The surface covered by this antibody Fv lay on a bacterial DinB-like domain-containing protein. It consisted mainly of a helical face, running from small hydrophobic residues past a methionine and a glutamine to a pair of aspartates, and of a proline-containing loop at the C terminus. Structures and outcomes alike were computed, not measured, with each change in binding reflecting how a model rated that mutant's predicted interface.

Target sequence: MNAVEAIKNSLAVSDMIWQSYVDDLSDEDFFKRPAENVNHIAWQLGHLIASEHQIIDGVCPGAMPELPEGFARKHSTETAGTDDSAAFLTKSQYVQLAQQQRQATLDALAGLSETDLDKPGPEGMEQIAPTVGATFSMQAAHYLMHAGQWVVLRRTLGKPPLF

Starting Fv: VH: EVQLVQSGAEVKKPGESLKISCKGSGYQFEVGPAGWVRQMPGKGLEWMGIIMIVFDETRYSPSFQGQVTISADKSISTAYLQWSSLKASDTAMYYCARYSIAMRAFNFWGQGTLVTVSS VL: DIVMTQSPDSLAVSLGERATINCKSSQSLYSEDDGINYLAWYQQKPGQPPKLLIYWASTRESGVPDRFSGSGSGTDFTLTISSLQAEDVAVYYCQQTLEYPLTFGQGTKVEIK

The two are predicted to dock like this:
């Protein structure tokens, strides 16, 4: 297994886990907070989508398809306390956008050589993504960091923790 | 929008090999396990096995272990069911289905592939 | 292997009347860790692939009409069609998904009387 394959596998496992966590959730569930002072899933997934878009486009310019107008701002720290469901998308729309951006991430990764992966990652992110390869790997970890909070909501709803 | 499209009907003779396919679309293919189910003419459903595509790991029903091969090709979003040597008793409808880990149930099904094996 | 036994093998029910299908497992399907009975119900209309109706013994899949309900726990489960419609003519299967192999019941054919 080479480095590109290893990163692809990490992304696939991350996707299996977070998508399973939301598969049986309703649109209403997407606007419930896992705990006090924790953002609801709609915001968290939108944040993950916007973050992946920005970061991967930074190391592979032009790789990422456009997001809806104002999407990154709507899922920023400035909107983290917003409970108005009208400001957000449906579950189906978030899942589709996440899958679209991930496909572009995978396409970009497939075009990289092993030596490309050793090149410096994004400026300002040296401590968590020092290389291009680490930058791609971080997308899997970032999703799982948020998905772990969703288990708290699942337990509150009486749903199995799955993993 | 989730679709599982299976390869077309097959007419074969005993002893021939066969590989039938199931192409998934409208979802990230490798995320969801894929299962195969046999239905003999006029009979009920029989679970044949499942592939956890992310891990490339298969589990077979004891009745089918060593009788068929289940595999997948992530690059073309396709799962396969394969026989090295068909028997007349393999005449049946074969369904592929997507497994939901959350629901622990097969929530999307292909249209089926009719396999007829006759001398 | 967990054996799944359905009863009856077939039934005929008048339109608008209640249909009741039983499914019994050779072992408990209750997961103590999850608090869930891993039992699914499927509908297979003539000439069509199966369709998921119920998962976790009693939870309806999206788009399934309210007249379908699942109940039971442990080893004894029931699918109820509260007011049979013409489009409900099908074979119904239970399946356990607690452990491999993921075994089906033999099926129950529902017809209009």
């Amino acid at each position: 297994m080479n480095a590109v394959e290893a990163i692809k596998n990490s992304l696939a496992v991350s996707d299996m886990i977070w998508q399973s966590y939301v598969d049986d959730l309703s649109d209403e569930d997407f606007f419930k907070r896992p705990a006090e002072n924790v953002n609801h899933i709609a915001w968290q997934l939108g944040h993950l989508i916007a973050s992946e878009h920005q970061i991967i486009d930074g190391v592979c310019p032009g790789a990422m398809p456009e997001l809806p107008e104002g999407f990154a701002r709507k899922h920023s720290t400035e909107t983290a306390g917003t409970d108005d469901s009208a400001a957000f998308l449906t579950k189906s729309q978030y899942v589709q956008l996440a899958q679209q951006q991930r496909q572009a991430t995978l396409d970009a990764l497939a075009g990289l050589s092993e030596t490309d992966l050793d090149k410096p990652g994004p400026e300002g992110m040296e401590q968590i993504a020092p290389t291009v390869g680490a930058t791609f790997s971080m997308q899997a970890a970032h999703y799982l960091m948020h998905a772990g909070q969703w288990v708290v909501l699942r337990r509150t709803l009486g749903k199995p923790p799955l993993f | 929008e989730v679709q599982l499209v299976q390869s077309g009907a097959e007419v074969k003779k005993p002893g021939e090999s066969l590989k039938i396919s199931c192409k998934g679309s409208g979802y990230q293919f490798e995320v969801g396990p894929a299962g195969w189910v046999r239905q003999m003419p006029g009979k009920g459903l029989e679970w044949m096995g499942i592939i956890m595509i992310v891990f490339d790991e298969t589990r077979y029903s004891p009745s089918f272990q060593g009788q068929v091969t289940i595999s997948a090709d992530k690059s073309i979003s396709t799962a396969y069911l394969q026989w090295s040597s068909l028997k007349a008793s393999d005449t049946a409808m074969y369904y592929c289905a997507r497994y939901s880990i959350a629901m622990r149930a097969f929530n999307f099904w292909g249209q089926g592939t009719l396999v007829t094996v006759s001398s | 292997d967990i054996v799944m036994t359905q009863s009856p093998d077939s039934l005929a029910v008048s339109l608008g009347e209640r249909a009741t299908i039983n499914c019994k497992s050779s072992q408990s399907l209750y997961s103590e860790d999850d608090g869930i009975n891993y039992l699914a119900w499927y509908q297979q209309k003539p000439g069509q692939p199966p369709k998921l109706l119920i998962y976790w013994a009693s939870t309806r899949e999206s788009g399934v009409p309210d007249r379908f309900s699942g109940s039971g726990s442990g080893t004894d489960f029931t699918l109820t069609i509260s007011s049979l419609q013409a489009e409900d003519v099908a074979v119904y299967y239970c399946q356990q998904t607690l452990e491999y192999p993921l075994t089906f019941g033999q099926g129950t054919k529902v017809e209009i009387k």

Residues were numbered sequentially along each chain. Those marked heavy or light belong to the antibody, and all others to the target.

In the starting design, heavy Q28 hydrogen-bonded to target D15 and Q19, while heavy V31, heavy V54, heavy F55 and heavy I101 gathered around target M16. Further along, heavy S100 hydrogen-bonded to target D23, and heavy A102 lay against target D24 and L162. Light D34, light I36 and light W56 met the target's terminal loop at P160.

The first mutant, heavy V31→S + light I36→V, had weaker predicted binding than the starting design and was discarded. The valine in CDR-H1 had rested on target D15, M16 and Q19, and the isoleucine in CDR-L1 on target P160. The mutant could not be placed reliably, so its contacts were unknown, but both edits removed nonpolar surface that may have supported the interface.

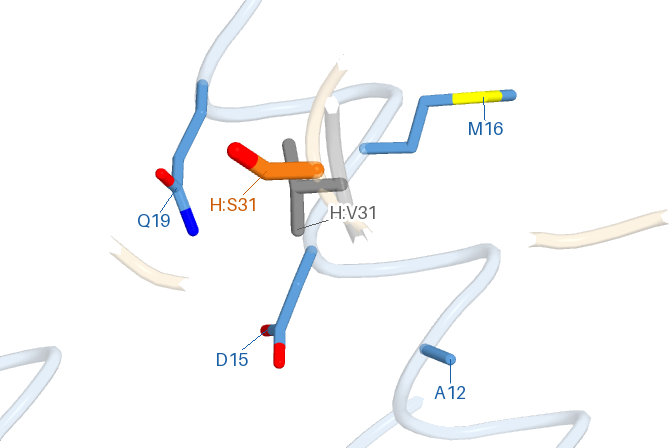
Heavy V31→S beside target A12, D15, M16 and Q19, with the old side chain in gray, the new one in orange and target residues in blue. Only one of the repeated predictions is pictured each time, with dashes for its possible hydrogen bonds; only those that persist from model to model count as bonds in the text.

With heavy I101→F + heavy N107→H, predicted binding was much weaker, and the starting design was retained. Within CDR-H3, the isoleucine had contacted target M16, whereas the asparagine had only grazed target D23. No dependable pose emerged. A rigid phenyl ring may have fitted poorly beside the methionine, although the histidine could also have contributed.

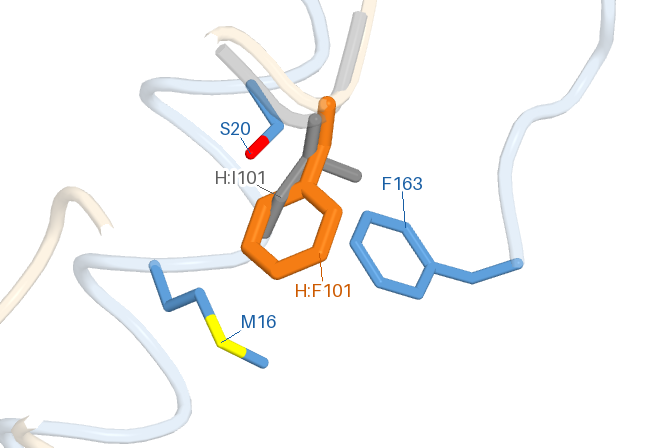
Heavy I101→F with target M16, S20 and F163.

Heavy G32→W + light Y55→F made predicted binding much stronger, and this mutant became the best design so far. The glycine in CDR-H1 had made no consistent contact, but the tryptophan hydrogen-bonded to target Q19 and lay against both Q19 and D23. The light-chain framework edit gave up a marginal contact with target D24, and heavy V54 lost touch with target M16. The indole, offering a broad face and a hydrogen-bond donor, was the likelier source of the gain, though neither edit was tested alone.

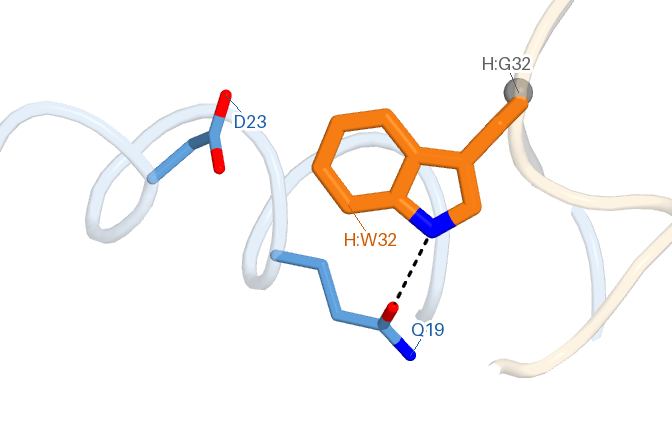
Heavy G32→W with target Q19 and D23.

Predicted binding became much weaker when heavy Q28→E + heavy S100→D was added to that design, so neither edit was kept. The glutamine had hydrogen-bonded to target D15 and Q19, and the serine to target D23. Although the mutant's pose was uncertain, each edit replaced a neutral donor with a carboxylate near a target aspartate, making charge repulsion a plausible cause.

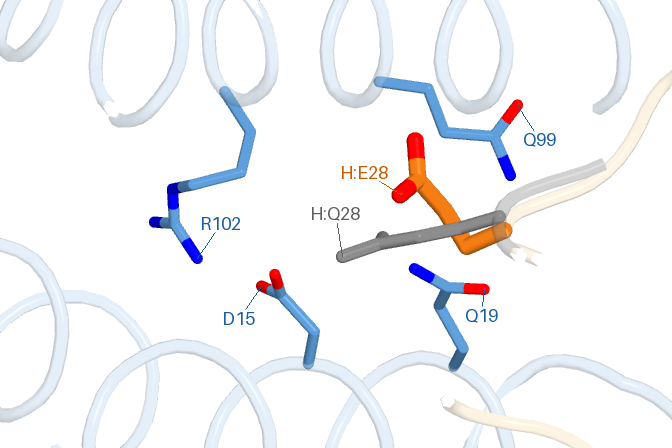
Heavy Q28→E, overlaid on the earlier design's pose, with target D15, Q19, Q99 and R102.

Heavy G26→T + heavy V54→L left predicted binding essentially unchanged and was not carried forward. Like the glycine, the threonine merely brushed target Q99. The longer leucine in CDR-H2 preserved the valine's contacts with target A12 and V13 and also reached M16. However, contacts present in the best design so far were lost between heavy F55 and target V13 and between heavy I101 and target F163, suggesting that packing had only been redistributed.

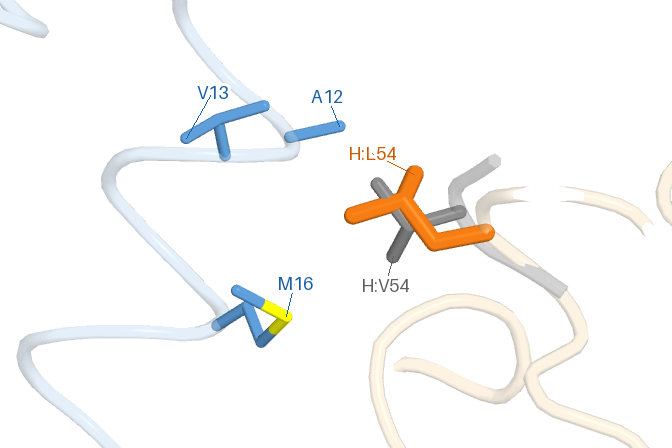
Heavy V54→L with target A12, V13 and M16.

For heavy W32→Y + heavy S100→H, the prediction was much weaker binding, and the mutant was dropped. The tryptophan had engaged target Q19 and D23, with the serine also bonded to D23. The new contacts could not be assigned. Tyrosine and histidine can both donate hydrogen bonds, but their different shapes may have misplaced the donors or crowded the helix.

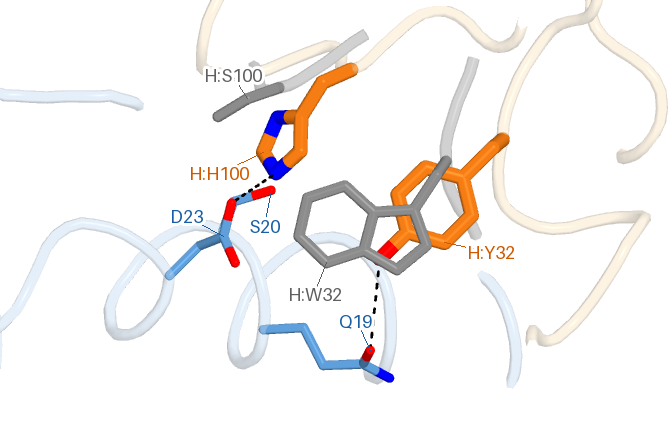
Heavy W32→Y + heavy S100→H with target Q19, S20 and D23.

The mutant heavy Y27→F + heavy M103→R showed stronger predicted binding and became the best design so far. The methionine in CDR-H3 had leaned on target D24, whereas the arginine formed a salt bridge with target D23. The phenylalanine lacked the tyrosine's faint contact with target Q99, and heavy W32 no longer lay against target Q19. Placing a positive charge at the acidic end of the helix probably outweighed these losses, although the edits were not separated.

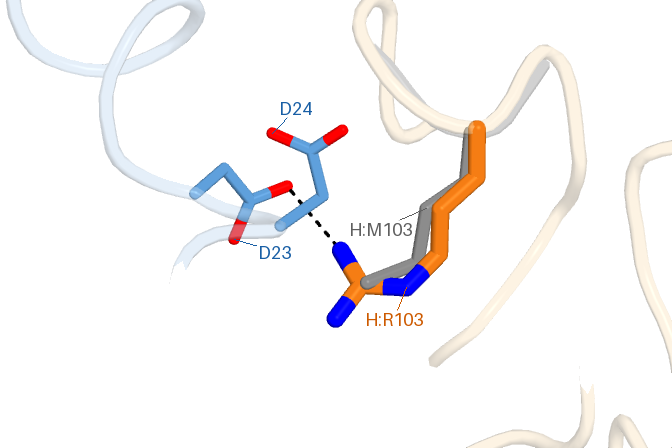
Heavy M103→R with target D23 and D24.

On this new background, heavy I101→T + heavy A102→R gave much weaker predicted binding and was rejected. The isoleucine had spanned target M16 and F163, and the alanine had sat against target D24 and L162. In the absence of a trustworthy pose, two explanations remained open: threonine may have been too small and polar for its hydrophobic neighbours, or arginine too bulky for the alanine's site despite the nearby negative charge.

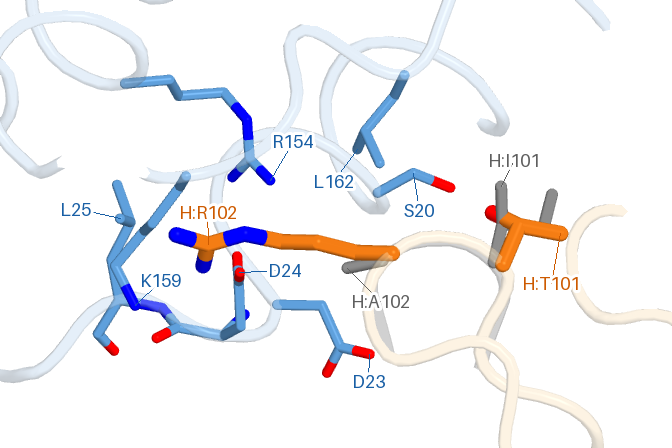
Heavy I101→T + heavy A102→R, overlaid on the earlier design's pose, with target residues including S20, D23, D24, R154 and L162.

After heavy R103→D + light I36→Y, predicted binding was far weaker, leaving the best design so far in place. The arginine had paired with target D23, and the isoleucine had touched target P160. The mutant's placement was unresolved, but the charge reversal would be expected to turn attraction into repulsion, and the tyrosine may have crowded the terminal loop.

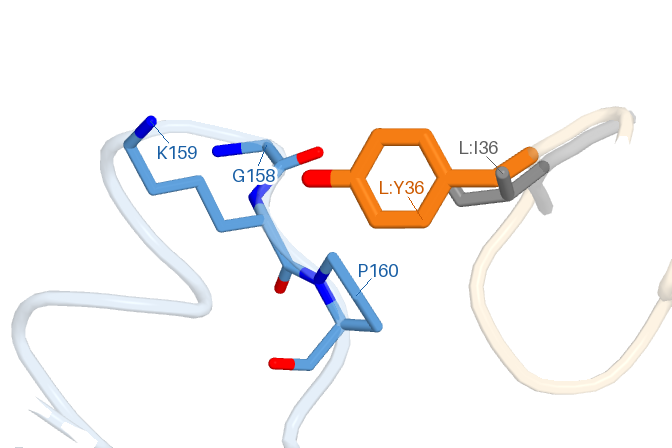
Light I36→Y, overlaid on the earlier design's pose, with target G158, K159 and P160.

Heavy Q28→K + light D34→Y was predicted to bind much more weakly and was set aside. The edits replaced the hydrogen-bond partner of target D15 and Q19 and a CDR-L1 residue lying against target P160. Lysine might have seemed a good match for target D15, but it cannot both donate and accept hydrogen bonds as an amide does. With no reliable pose, the loss could not be traced to either edit.

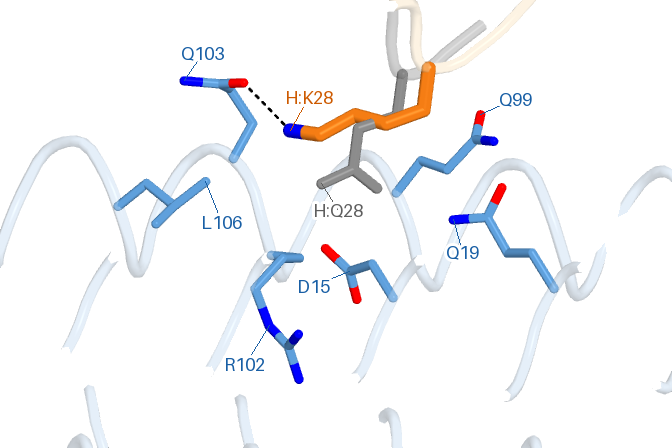
Heavy Q28→K with target D15, Q19, Q99, R102, Q103 and L106.

Combining heavy R103→H + light D34→F led to much weaker predicted binding, and both edits were discarded. The original residues had contacted target D23 and P160, respectively, while their replacements could not be located with confidence. Histidine, being shorter and mostly uncharged at neutral pH, probably could not sustain the salt bridge. The aromatic ring may also have been a poor substitute for the small, polar aspartate.

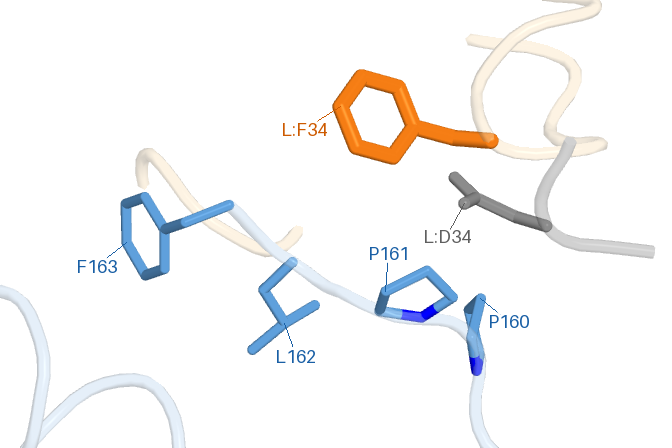
Light D34→F with target P160, P161, L162 and F163.

The predicted binding of heavy R98→K + light D34→R was far weaker than that of the best design so far, which was retained. Heavy R98 had only skimmed target D23, and light D34 had rested on target P160. These modest contacts did not explain so large a loss, and the mutant yielded no dependable pose for comparison.

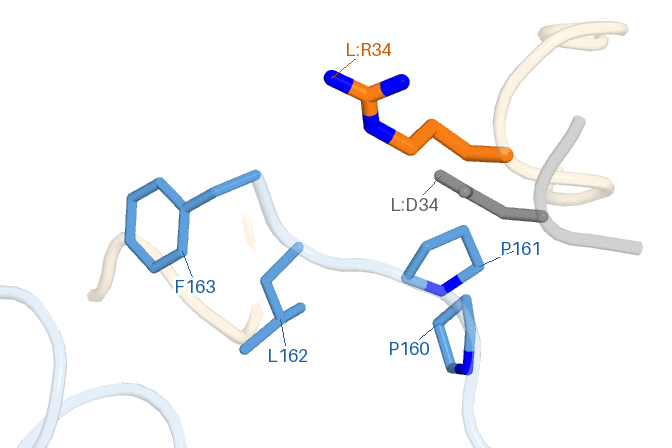
Light D34→R with target P160, P161, L162 and F163.

Heavy V31→R + heavy W32→L produced much weaker predicted binding and was not adopted. The valine had fitted against target A12, D15 and M16, and the tryptophan against target D23. The new arrangement was uncertain, but a long, charged side chain may have overfilled the valine's site, and leucine lacked the flat face and polar NH of the indole.

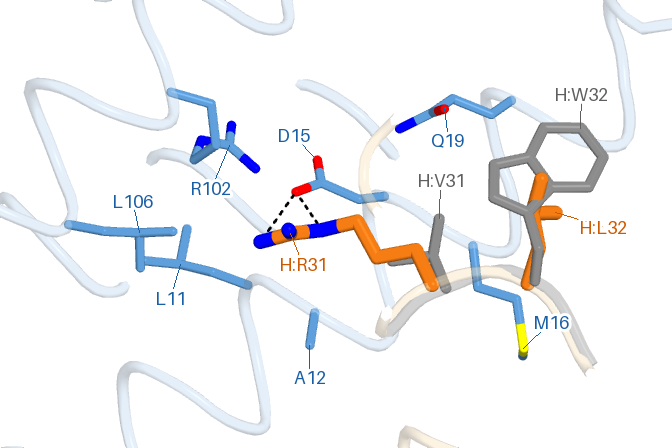
Heavy V31→R + heavy W32→L with target residues including A12, D15, M16 and Q19.

In the mutant heavy I101→V + light I36→V, predicted binding was weaker, so both isoleucines stayed. Heavy V101 still touched target F163 but no longer reached M16, while light V36 remained against target P160. Heavy V31 gained a contact with target Q19. The lost reach to the methionine offered the simplest explanation, although the light-chain edit had now appeared in two mutants with weaker predicted binding and could not be excluded.

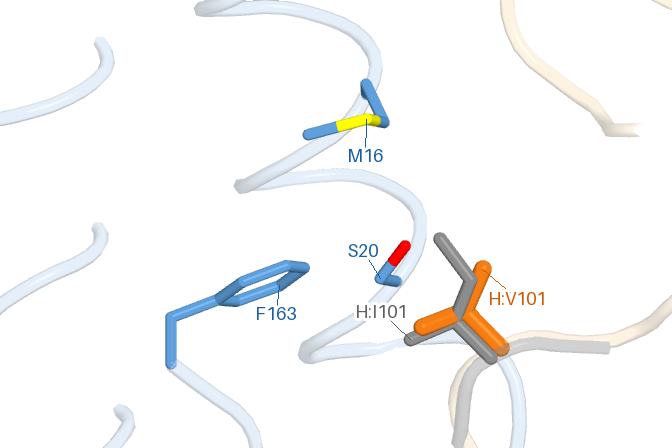
Heavy I101→V with target M16, S20 and F163.

With heavy M52→W + heavy Y99→W, predicted binding was stronger, and both edits were kept. The methionine in CDR-H2 had made no lasting contact, whereas its replacement lay against target M16. Heavy position 99 had no consistent target contact before or after. Elsewhere, heavy W32 regained its packing against target Q19, and heavy I101 reached target S20. Fuller enclosure of target M16 plausibly helped, though heavy W99 may have acted indirectly by shaping the neighbouring loops.

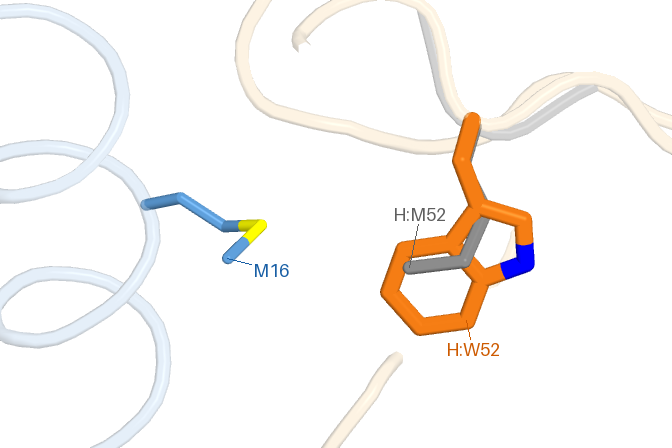
Heavy M52→W with target M16.

This mutant was the best design overall, with much stronger predicted binding than the starting Fv and a confidently modelled interface. It carried heavy Y27→F + heavy G32→W + heavy M52→W + heavy Y99→W + heavy M103→R + light Y55→F.

Final Fv: VH: EVQLVQSGAEVKKPGESLKISCKGSGFQFEVWPAGWVRQMPGKGLEWMGIIWIVFDETRYSPSFQGQVTISADKSISTAYLQWSSLKASDTAMYYCARWSIARRAFNFWGQGTLVTVSS VL: DIVMTQSPDSLAVSLGERATINCKSSQSLYSEDDGINYLAWYQQKPGQPPKLLIFWASTRESGVPDRFSGSGSGTDFTLTISSLQAEDVAVYYCQQTLEYPLTFGQGTKVEIK

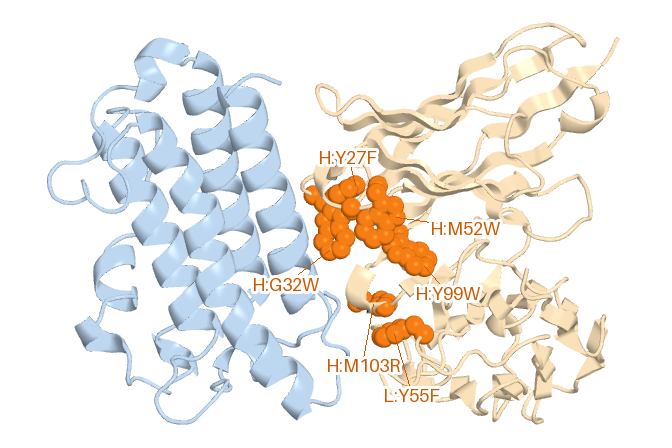
The whole final complex, with the target in pale blue, the antibody in pale orange and side chains that differ from the start as orange spheres.

Taken together, the predictions favored a binder that surrounded target M16 with hydrophobic side chains: compact valine at heavy 31, aromatic rings at heavy 52 and 55, and isoleucine at heavy 101, long enough to span target M16 and F163. Valine or leucine appeared acceptable at heavy 54, beside target A12 and V13. Along the polar part of the helix, they favored glutamine at heavy 28 for target D15 and Q19, tryptophan at heavy 32 for Q19 and D23, and serine at heavy 100 with arginine at heavy 103 for D23. Alanine at heavy 102, together with light D34, light I36 and light W56, covered the terminal loop.

Because edits were always paired, these preferences remained inferences. The predictions disfavored mutants that placed acidic residues near target D15 or D23, shortened heavy I101 or made it aromatic, or replaced heavy Q28 or heavy W32. They also argued against bulky side chains at heavy 31, 100 and 102, or at light 34 and 36 beside target P160.